The starting design was a nanobody modelled against an anti-sigma factor antagonist from Streptomyces. None of the binders described here was made or assayed, and both their structures and their binding effects are predictions.

Target sequence: MYSFAASGLQTPAPSAIGEADIAITVTTTKCGTTVTVSGEIDFASSAALRKALMAAVAAHDGGPGAITLDLSRVTFCDCSGLNVLLTVRDVARREHHLLVIGAAGRPVRRLLEVTGTAGLFAGSP

Starting nanobody: QVQLVESGGGLVQTGDSLRLSCAASGRTFSRYDMGWFRQAPGKERELVAAISSSGNIIYYADFAKGRFTISRDNAKNMLYLRMSSLKPEDTAVYYCAAGRSFLAIFRPEKYDYWGQGTQVTVSS

Co-folded model of the target and the binder:
């Protein structure tokens, strides 16, 4: 099925459980702010991701260290998720905070590799 | 309008666990972001933990991380705080609060509704 190779036309059924099936925990610590994400980052969940990361920036204000993302339990990530990460990175930089990906699983690593953006989240200027 | 009523406080010993509950009346509980605050005598009210309206985003203050767990049950209009490994410095009045913006969780004045509070006292 050769047109089947373009199966991006096939969307998950609306009844598919987990359309915004993302879980995010923000914690401030003495060493900085940590954001732990599990589940899928896509268009449906991107608003939750943005909201959580913006809260993390607010929680970090005046604190030491970086805002560190643990994305090791993210099972899917697309360009809508990457756009959120880039947008929040710009916001954090205006507040003189560094947004770092401290851990990433294969879906996130592959996206960062293909888009050439991994260096933006590596923890150095 | 939303009314919030906390319960589950009391006197416990260092190392004990407690579960605080917050019952919400009103039909729009699921639309609110929720927070647990605490206030010790002579101190400012401080955020302990917060949870988004859908439950998918959670915040913990540093002192709460690893010891406290916030959760909500939107079907029952309940907010919970499970506290373990309690210390004397956790002694405070604990309040639940409802607000409409998770981005403003650190600003007590941005919460629309507050409970009356429940006392937690942790003895040595």
């Amino acid at each position: 099925m050769y047109s089947f190779a373009a199966s991006g036309l096939q969307t998950p059924a609306p009844s598919a459980i987990g359309e915004a099936d993302i879980a995010i925990t923000v914690t401030t610590t003495k060493c900085g702010t940590t954001v732990t994400v599990s589940g899928e980052i896509d268009f449906a969940s991107s608003a939750a991701l943005r909201k959580a990361l913006m809260a993390a920036v607010a929680a970090h204000d005046g604190g030491p260290g970086a805002i560190t993302l643990d994305l090791s339990r993210v099972t899917f990530c697309d360009c809508s998720g990457l756009n959120v990460l880039l947008t929040v990175r710009d916001v954090a930089r205006r507040e003189h905070h560094l947004l770092v990906i401290g851990a990433a699983g294969r879906p996130v690593r592959r996206l960062l590799e293909v888009t050439g953006t991994a260096g933006l989240f590596a923890g150095s200027p | 309008q939303v009314q919030l009523v906390e319960s589950g406080g009391g006197l416990v010993q260092t190392g004990d666990s407690l579960r605080l509950s917050c019952a919400a009346s009103g039909r729009t509980f699921s639309r609110y972001d929720m927070g647990w605050f605490r206030q010790a005598p002579g101190k400012e009210r401080e955020l302990v933990a917060a949870i988004s309206s859908s439950g998918n985003i959670i915040y913990y203050a540093d002192f709460a991380k690893g010891r406290f767990t916030i959760s909500r049950d939107n079907a029952k209009n309940m907010l919970y705080l499970r506290m373990s490994s309690l210390k004397p410095e956790d002694t405070a009045v604990y309040y639940c609060a409802a607000g409409r913006s998770f981005l403003a969780i650190f600003r007590p004045e941005k919460y629309d509704y507050w409970g009356q509070g429940t006392q937690v006292t942790v003895s040595s």

Residues are numbered sequentially along each chain, not by an antibody scheme. The nanobody's CDR2 and the framework after it lay alongside a target strand, with binder N56, I58 and Y60 forming backbone hydrogen bonds to target I24 and V26. Binder Y59, D62 and K65 extended the contact as far as target K30. Beside the strand ran a target helix, which binder I57 met at A48, K51 and A52. Three CDR3 residues, F102, L103 and F106, covered that helix from K51 to A59. This design served as the first lead.

## Candidate 1

The first candidate combined N56H, Y59E and F102Q. Binder N56 had bonded through its backbone to target I24, Y59 had rested on target V26 and T28 with a hydrogen bond to the latter, and F102 had covered target K51 and A55.

Predicted affinity was far lower, and no reliable bound arrangement emerged. Exchanging two aromatic rings for polar side chains may have removed too much packing, although no single substitution could be blamed.

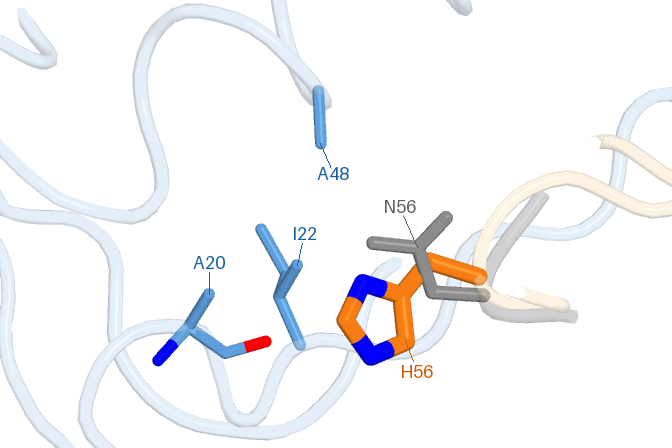
N56H is superimposed near target A20, I22 and A48, with the old side chain gray, the new one orange and target residues blue. Each close-up shows one of several predicted models, with close polar atoms joined by dashes; some don't hold up in repeat predictions, and the text doesn't count them.

## Candidate 2

F102Y alone added a hydroxyl to the binder ring that lay against target K51 and A55.

This was predicted to diminish binding sharply, and the nanobody could no longer be placed with confidence. A ring in that location probably had little room for an extra polar group, or no partner for it.

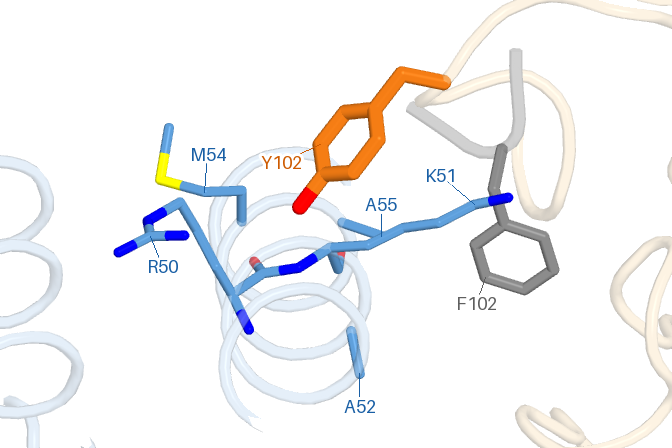
F102Y is shown with target R50, K51, A52, M54 and A55.

## Candidate 3

N56I, I57W and L103Q came next. They replaced the binder's backbone partner for target I24, the isoleucine over target A48, K51 and A52, and the leucine against target M54.

The set was expected to reduce affinity greatly, and it yielded no dependable complex. Tryptophan may have been too bulky for the isoleucine's site, and glutamine is a less hydrophobic partner for methionine, but the effects were not separated.

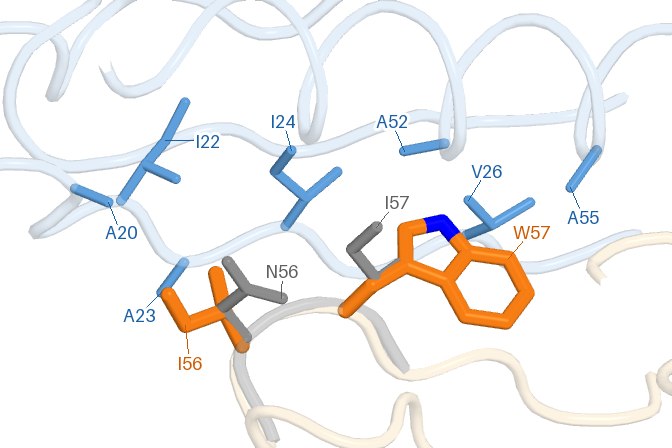
I57W and N56I are superimposed near target I22, I24, V26, A52 and A55.

## Candidate 4

Here F102Y was paired with D33E. Binder F102 had lain on target K51 and A55, whereas D33, in CDR1, had made no consistent contact.

Predicted affinity fell far below that of the current lead, with no clear binding position. F102Y had done the same alone, so the pair revealed little about D33E.

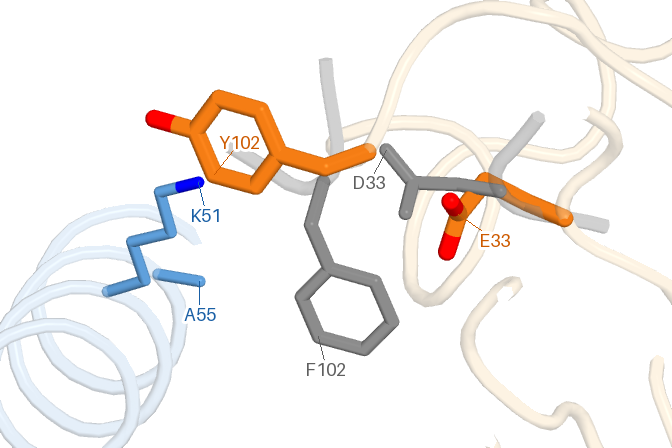
F102Y and D33E appear with target K51 and A55.

## Candidate 5

D33E was then made by itself, adding one methylene to an acidic binder side chain that had no lasting contact with the target.

The substitution was predicted to boost binding, and this candidate became the current lead. E33 just grazed target K51. Its longer reach probably brought the negative charge nearer the lysine, a benefit that F102Y had apparently masked.

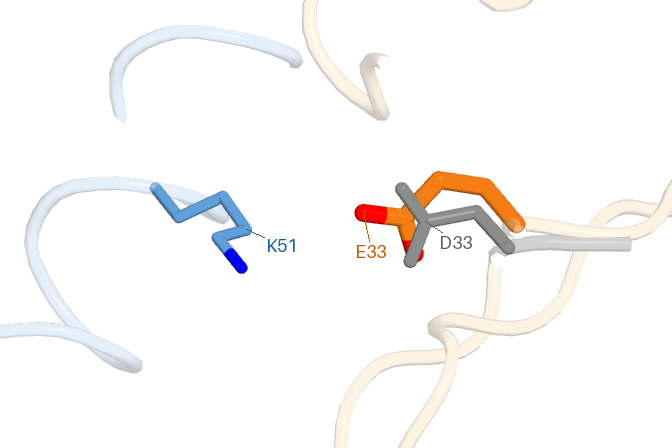
D33E is shown with target K51.

## Candidate 6

Y59H, F102L and F106L changed three of the binder's aromatic residues. On the target, Y59 had touched V26 and T28, F102 had touched K51 and A55, and F106 had touched A58 and A59.

Together they were expected to reduce affinity severely, and the modelled placement became unreliable. Leucine is still hydrophobic, so lost size or shape may have mattered, as may the more polar histidine.

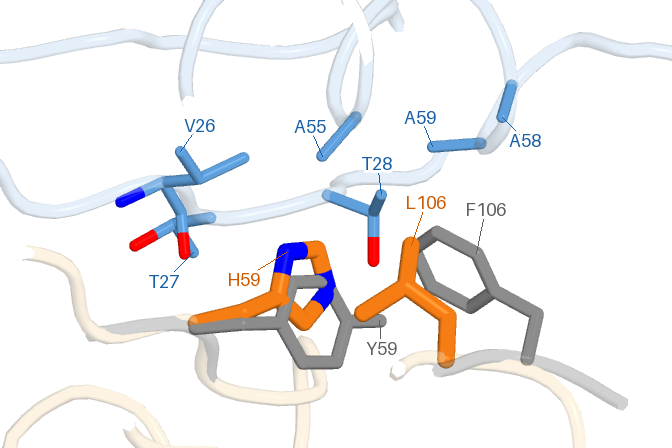
Y59H and F106L are superimposed near target V26, T27, T28, A55, A58 and A59.

## Candidate 7

E33D restored the shorter acid where the binder had grazed target K51. It came with I58E, at a CDR2 position whose backbone bonded to target I24 and V26.

Predicted affinity was much lower. D33 still brushed the lysine and E58 kept both backbone bonds, but binder F106 lost its contact with target A58. These small differences did not readily explain so large a drop. The reversal presumably surrendered the earlier gain, and glutamate may have supported the strand less well than a beta-branched isoleucine.

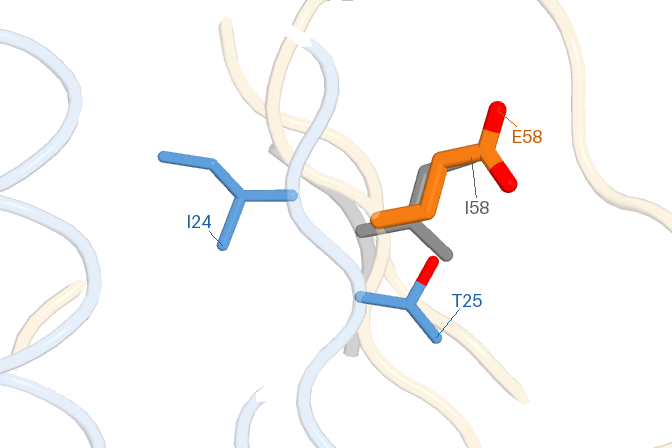
I58E appears with target I24 and T25.

## Candidate 8

S52D in CDR2 and A104N in CDR3 altered two binder residues that had no consistent target contact.

The pair was expected to enhance affinity, and both joined E33 in the current lead. D52 lay against target K51 and formed a salt bridge with it, while binder N56 gained a hydrogen bond to the backbone of target I22. N104 found no regular partner. The salt bridge was the likelier explanation, though neither substitution was examined alone.

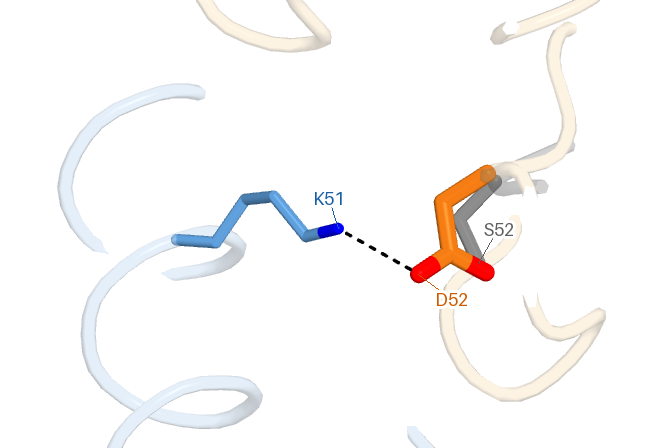
S52D is shown with target K51.

## Candidate 9

E33P put proline in place of the binder glutamate that lightly touched target K51.

The change was predicted to diminish binding greatly, leaving no trustworthy model of the complex. So light a contact seemed insufficient to explain this. Besides removing the charge, proline restricts the backbone and lacks an amide hydrogen, so it may have distorted the end of CDR1.

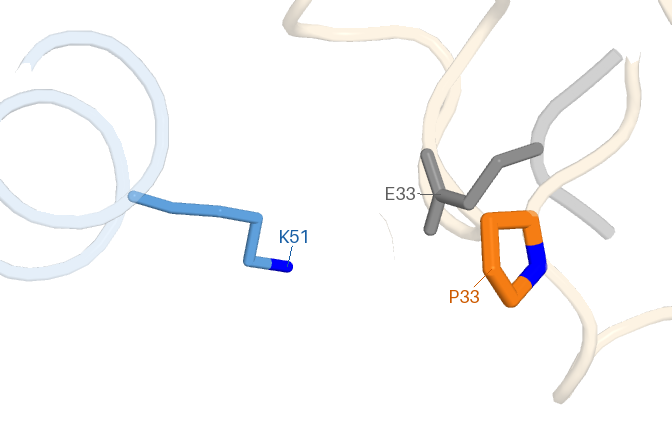
E33P appears with target K51.

## Candidate 10

F102Y and I105P were combined in CDR3. Binder F102 had covered target K51 and A55, while I105 had no persistent contact.

Predicted affinity was far below that of the current lead. The nanobody shifted, and neither new residue engaged the target steadily. Binder Y59 lost both its packing and its hydrogen bond with target T28, and binder L103 left target M54. Given candidate 2, the tyrosine was the stronger suspect.

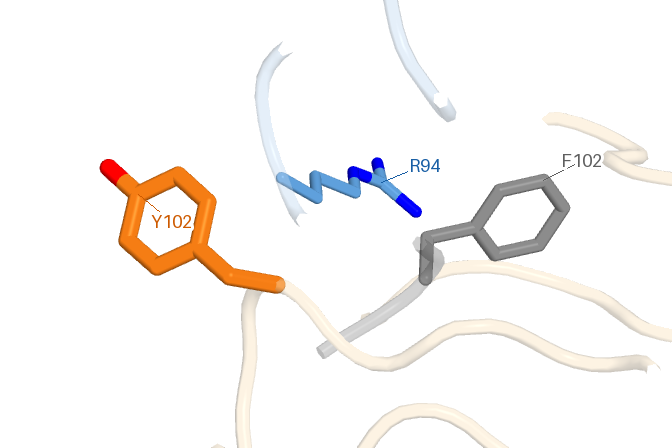
F102Y is shown with the two binders superimposed and target R94 drawn.

## Candidate 11

D52T, N56A and F106S were introduced together. Binder D52 had formed the salt bridge to target K51, N56 had bonded to the backbone of target I22 and I24, and F106 had rested on target A58 and A59.

This combination was expected to reduce affinity steeply, and no convincing complex was found. Removing a charge, a polar amide and a large hydrophobic ring probably weakened several parts of the interface at once.

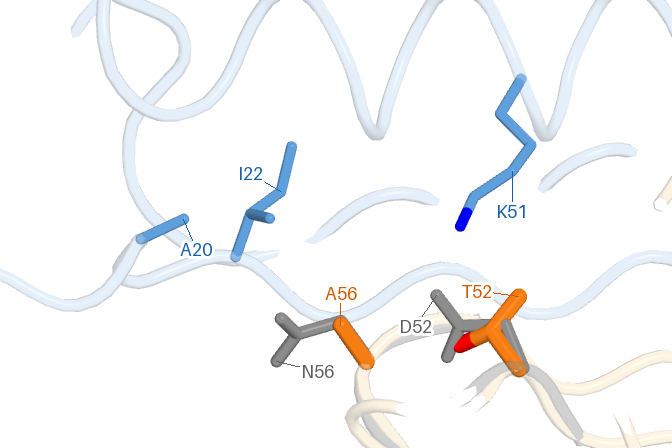
N56A and D52T are superimposed near target A20, I22 and K51.

## Candidate 12

This candidate carried D52S, F102N and I105P. In the current lead, binder D52 paired with target K51, F102 lay over target K51 and A55, and I105 had no regular partner.

Predicted affinity was higher, and the candidate became the current lead, retaining E33 and N104. The nanobody settled into a different position. S52 made no steady contact and N102 only brushed target K51, but P105 now sat on target A55 and binder E33 took over the salt bridge to the lysine. Binder Y59 moved from target T28 to A55, and binder Y60 gained a backbone hydrogen bond with T28. The bond from binder N56 to target I22 was lost.

The substitutions probably worked together. A smaller residue at 102 may have let P105 and Y59 close onto the helix while the strand pairing lengthened. That would also explain why proline had not rescued the bulky Y102, although the individual contributions remained unresolved.

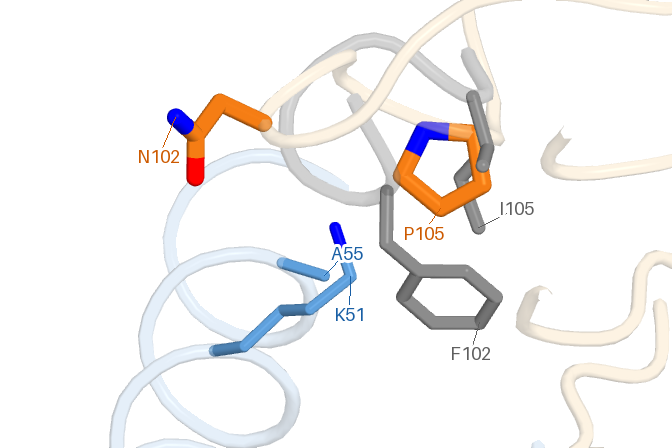
F102N and I105P are shown on superimposed binders with target K51 and A55.

## Candidate 13

I58E was combined with N102F. Binder I58 had paired through its backbone with target I24 and V26, and N102 had lightly touched target K51.

The two were predicted to diminish binding markedly, and the binding position became uncertain. The restored ring may have competed with P105 for space on the helix. However, I58E had also been part of candidate 7 and could have caused the loss itself.

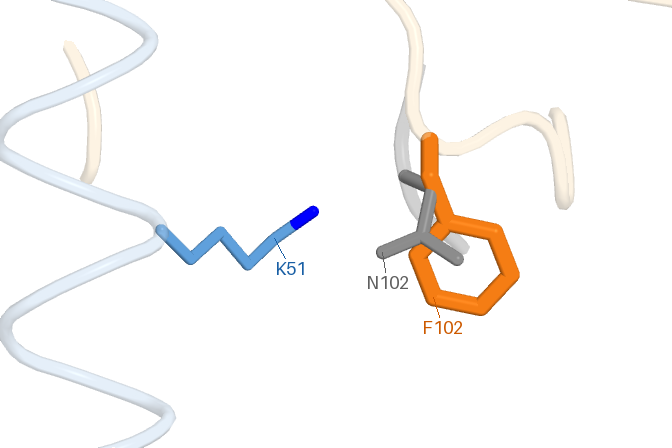
N102F is superimposed near target K51.

## Candidate 14

Y59F removed the hydroxyl from the binder ring that now rested on target V26 and A55.

Predicted affinity was lower. F59 kept both contacts, but binder D62 lost a backbone hydrogen bond to target T28, and binder P105 came away from target A55. The hydroxyl may have helped position the surrounding interface, even without a hydrogen bond of its own to the target.

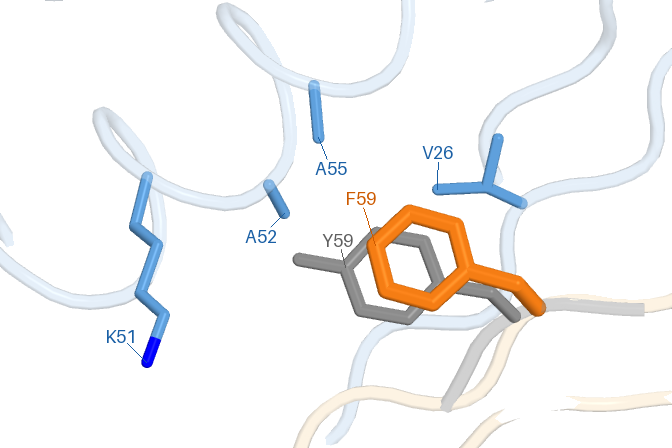
Y59F appears with target V26, K51, A52 and A55.

## Candidate 15

N56F, I57Y and F106T followed. Binder N56 had bonded to the backbone of target I24, I57 had nestled among target I24, A48, K51 and A52, and F106 had touched target T28 and A59.

The trio was expected to reduce affinity by a wide margin, and it gave no reliable placement. Two new rings may have crowded CDR2, while threonine would have filled less of the space between strand and helix.

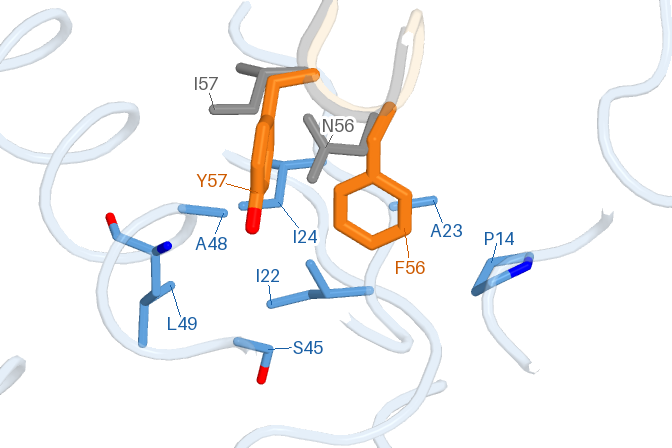
I57Y and N56F are superimposed near target residues including I22, I24, A48 and L49.

## Candidate 16

S54L placed a hydrophobic side chain at a binder CDR2 position with no consistent target contact.

Predicted affinity was essentially unchanged, and the current lead was kept. L54 made no lasting contact either, so it probably had little opportunity to bury its added surface.

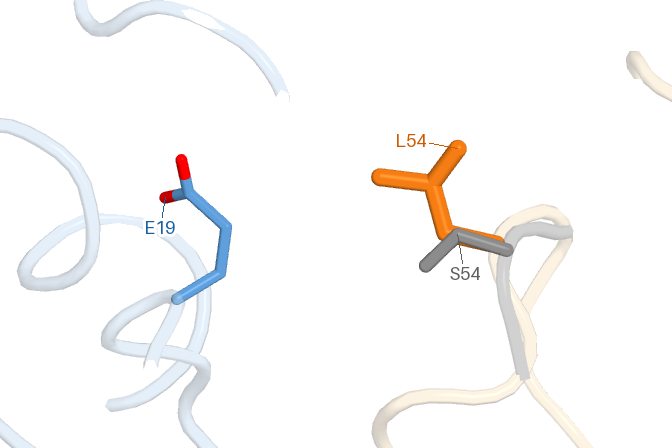
S54L is shown with target E19.

## The final design

Candidate 12 was the best design overall.

Final nanobody: QVQLVESGGGLVQTGDSLRLSCAASGRTFSRYEMGWFRQAPGKERELVAAISSSGNIIYYADFAKGRFTISRDNAKNMLYLRMSSLKPEDTAVYYCAAGRSNLNPFRPEKYDYWGQGTQVTVSS

It differed from the start by D33E, F102N, A104N and I105P, position 52 having returned to serine. Its predicted affinity was far higher than that of the starting design, and its interface was modelled with confidence. In that complex, binder N104 also rested on target A58, and binder R107 formed a salt bridge with target D61.

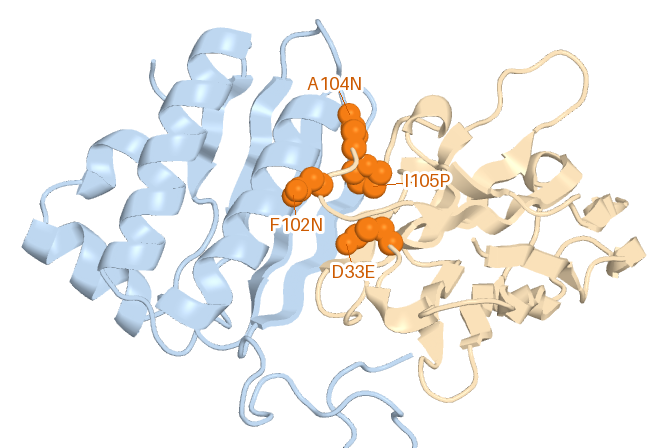
The final complex is shown with the target pale blue, the binder pale orange and the side chains that differ from the start as orange spheres.

## What the predictions favored

The predictions favored a binder that paired its backbone with the target strand from I24 to T28 while covering the neighbouring helix. Binder positions 56, 58, 60 and 62 supplied the pairing. Hydrophobic I57 and aromatic Y59 and F106 spanned strand and helix, with tyrosine preferred over phenylalanine at 59.

An acidic partner for target K51 featured in every improvement, supplied by glutamate at binder position 33 or aspartate at 52. Target A55 was covered by a nonpolar side chain in every lead, first by binder F102 and then, in the best arrangement, by P105 and Y59 with the smaller asparagine at 102.

The clearest substitutions to avoid were tyrosine at 102 and proline at 33, each predicted to diminish binding greatly on its own. Large rings at 57, glutamate at 58, smaller residues at 106 and replacements for N56 were also disfavored, but only in combinations, so those cautions were less certain.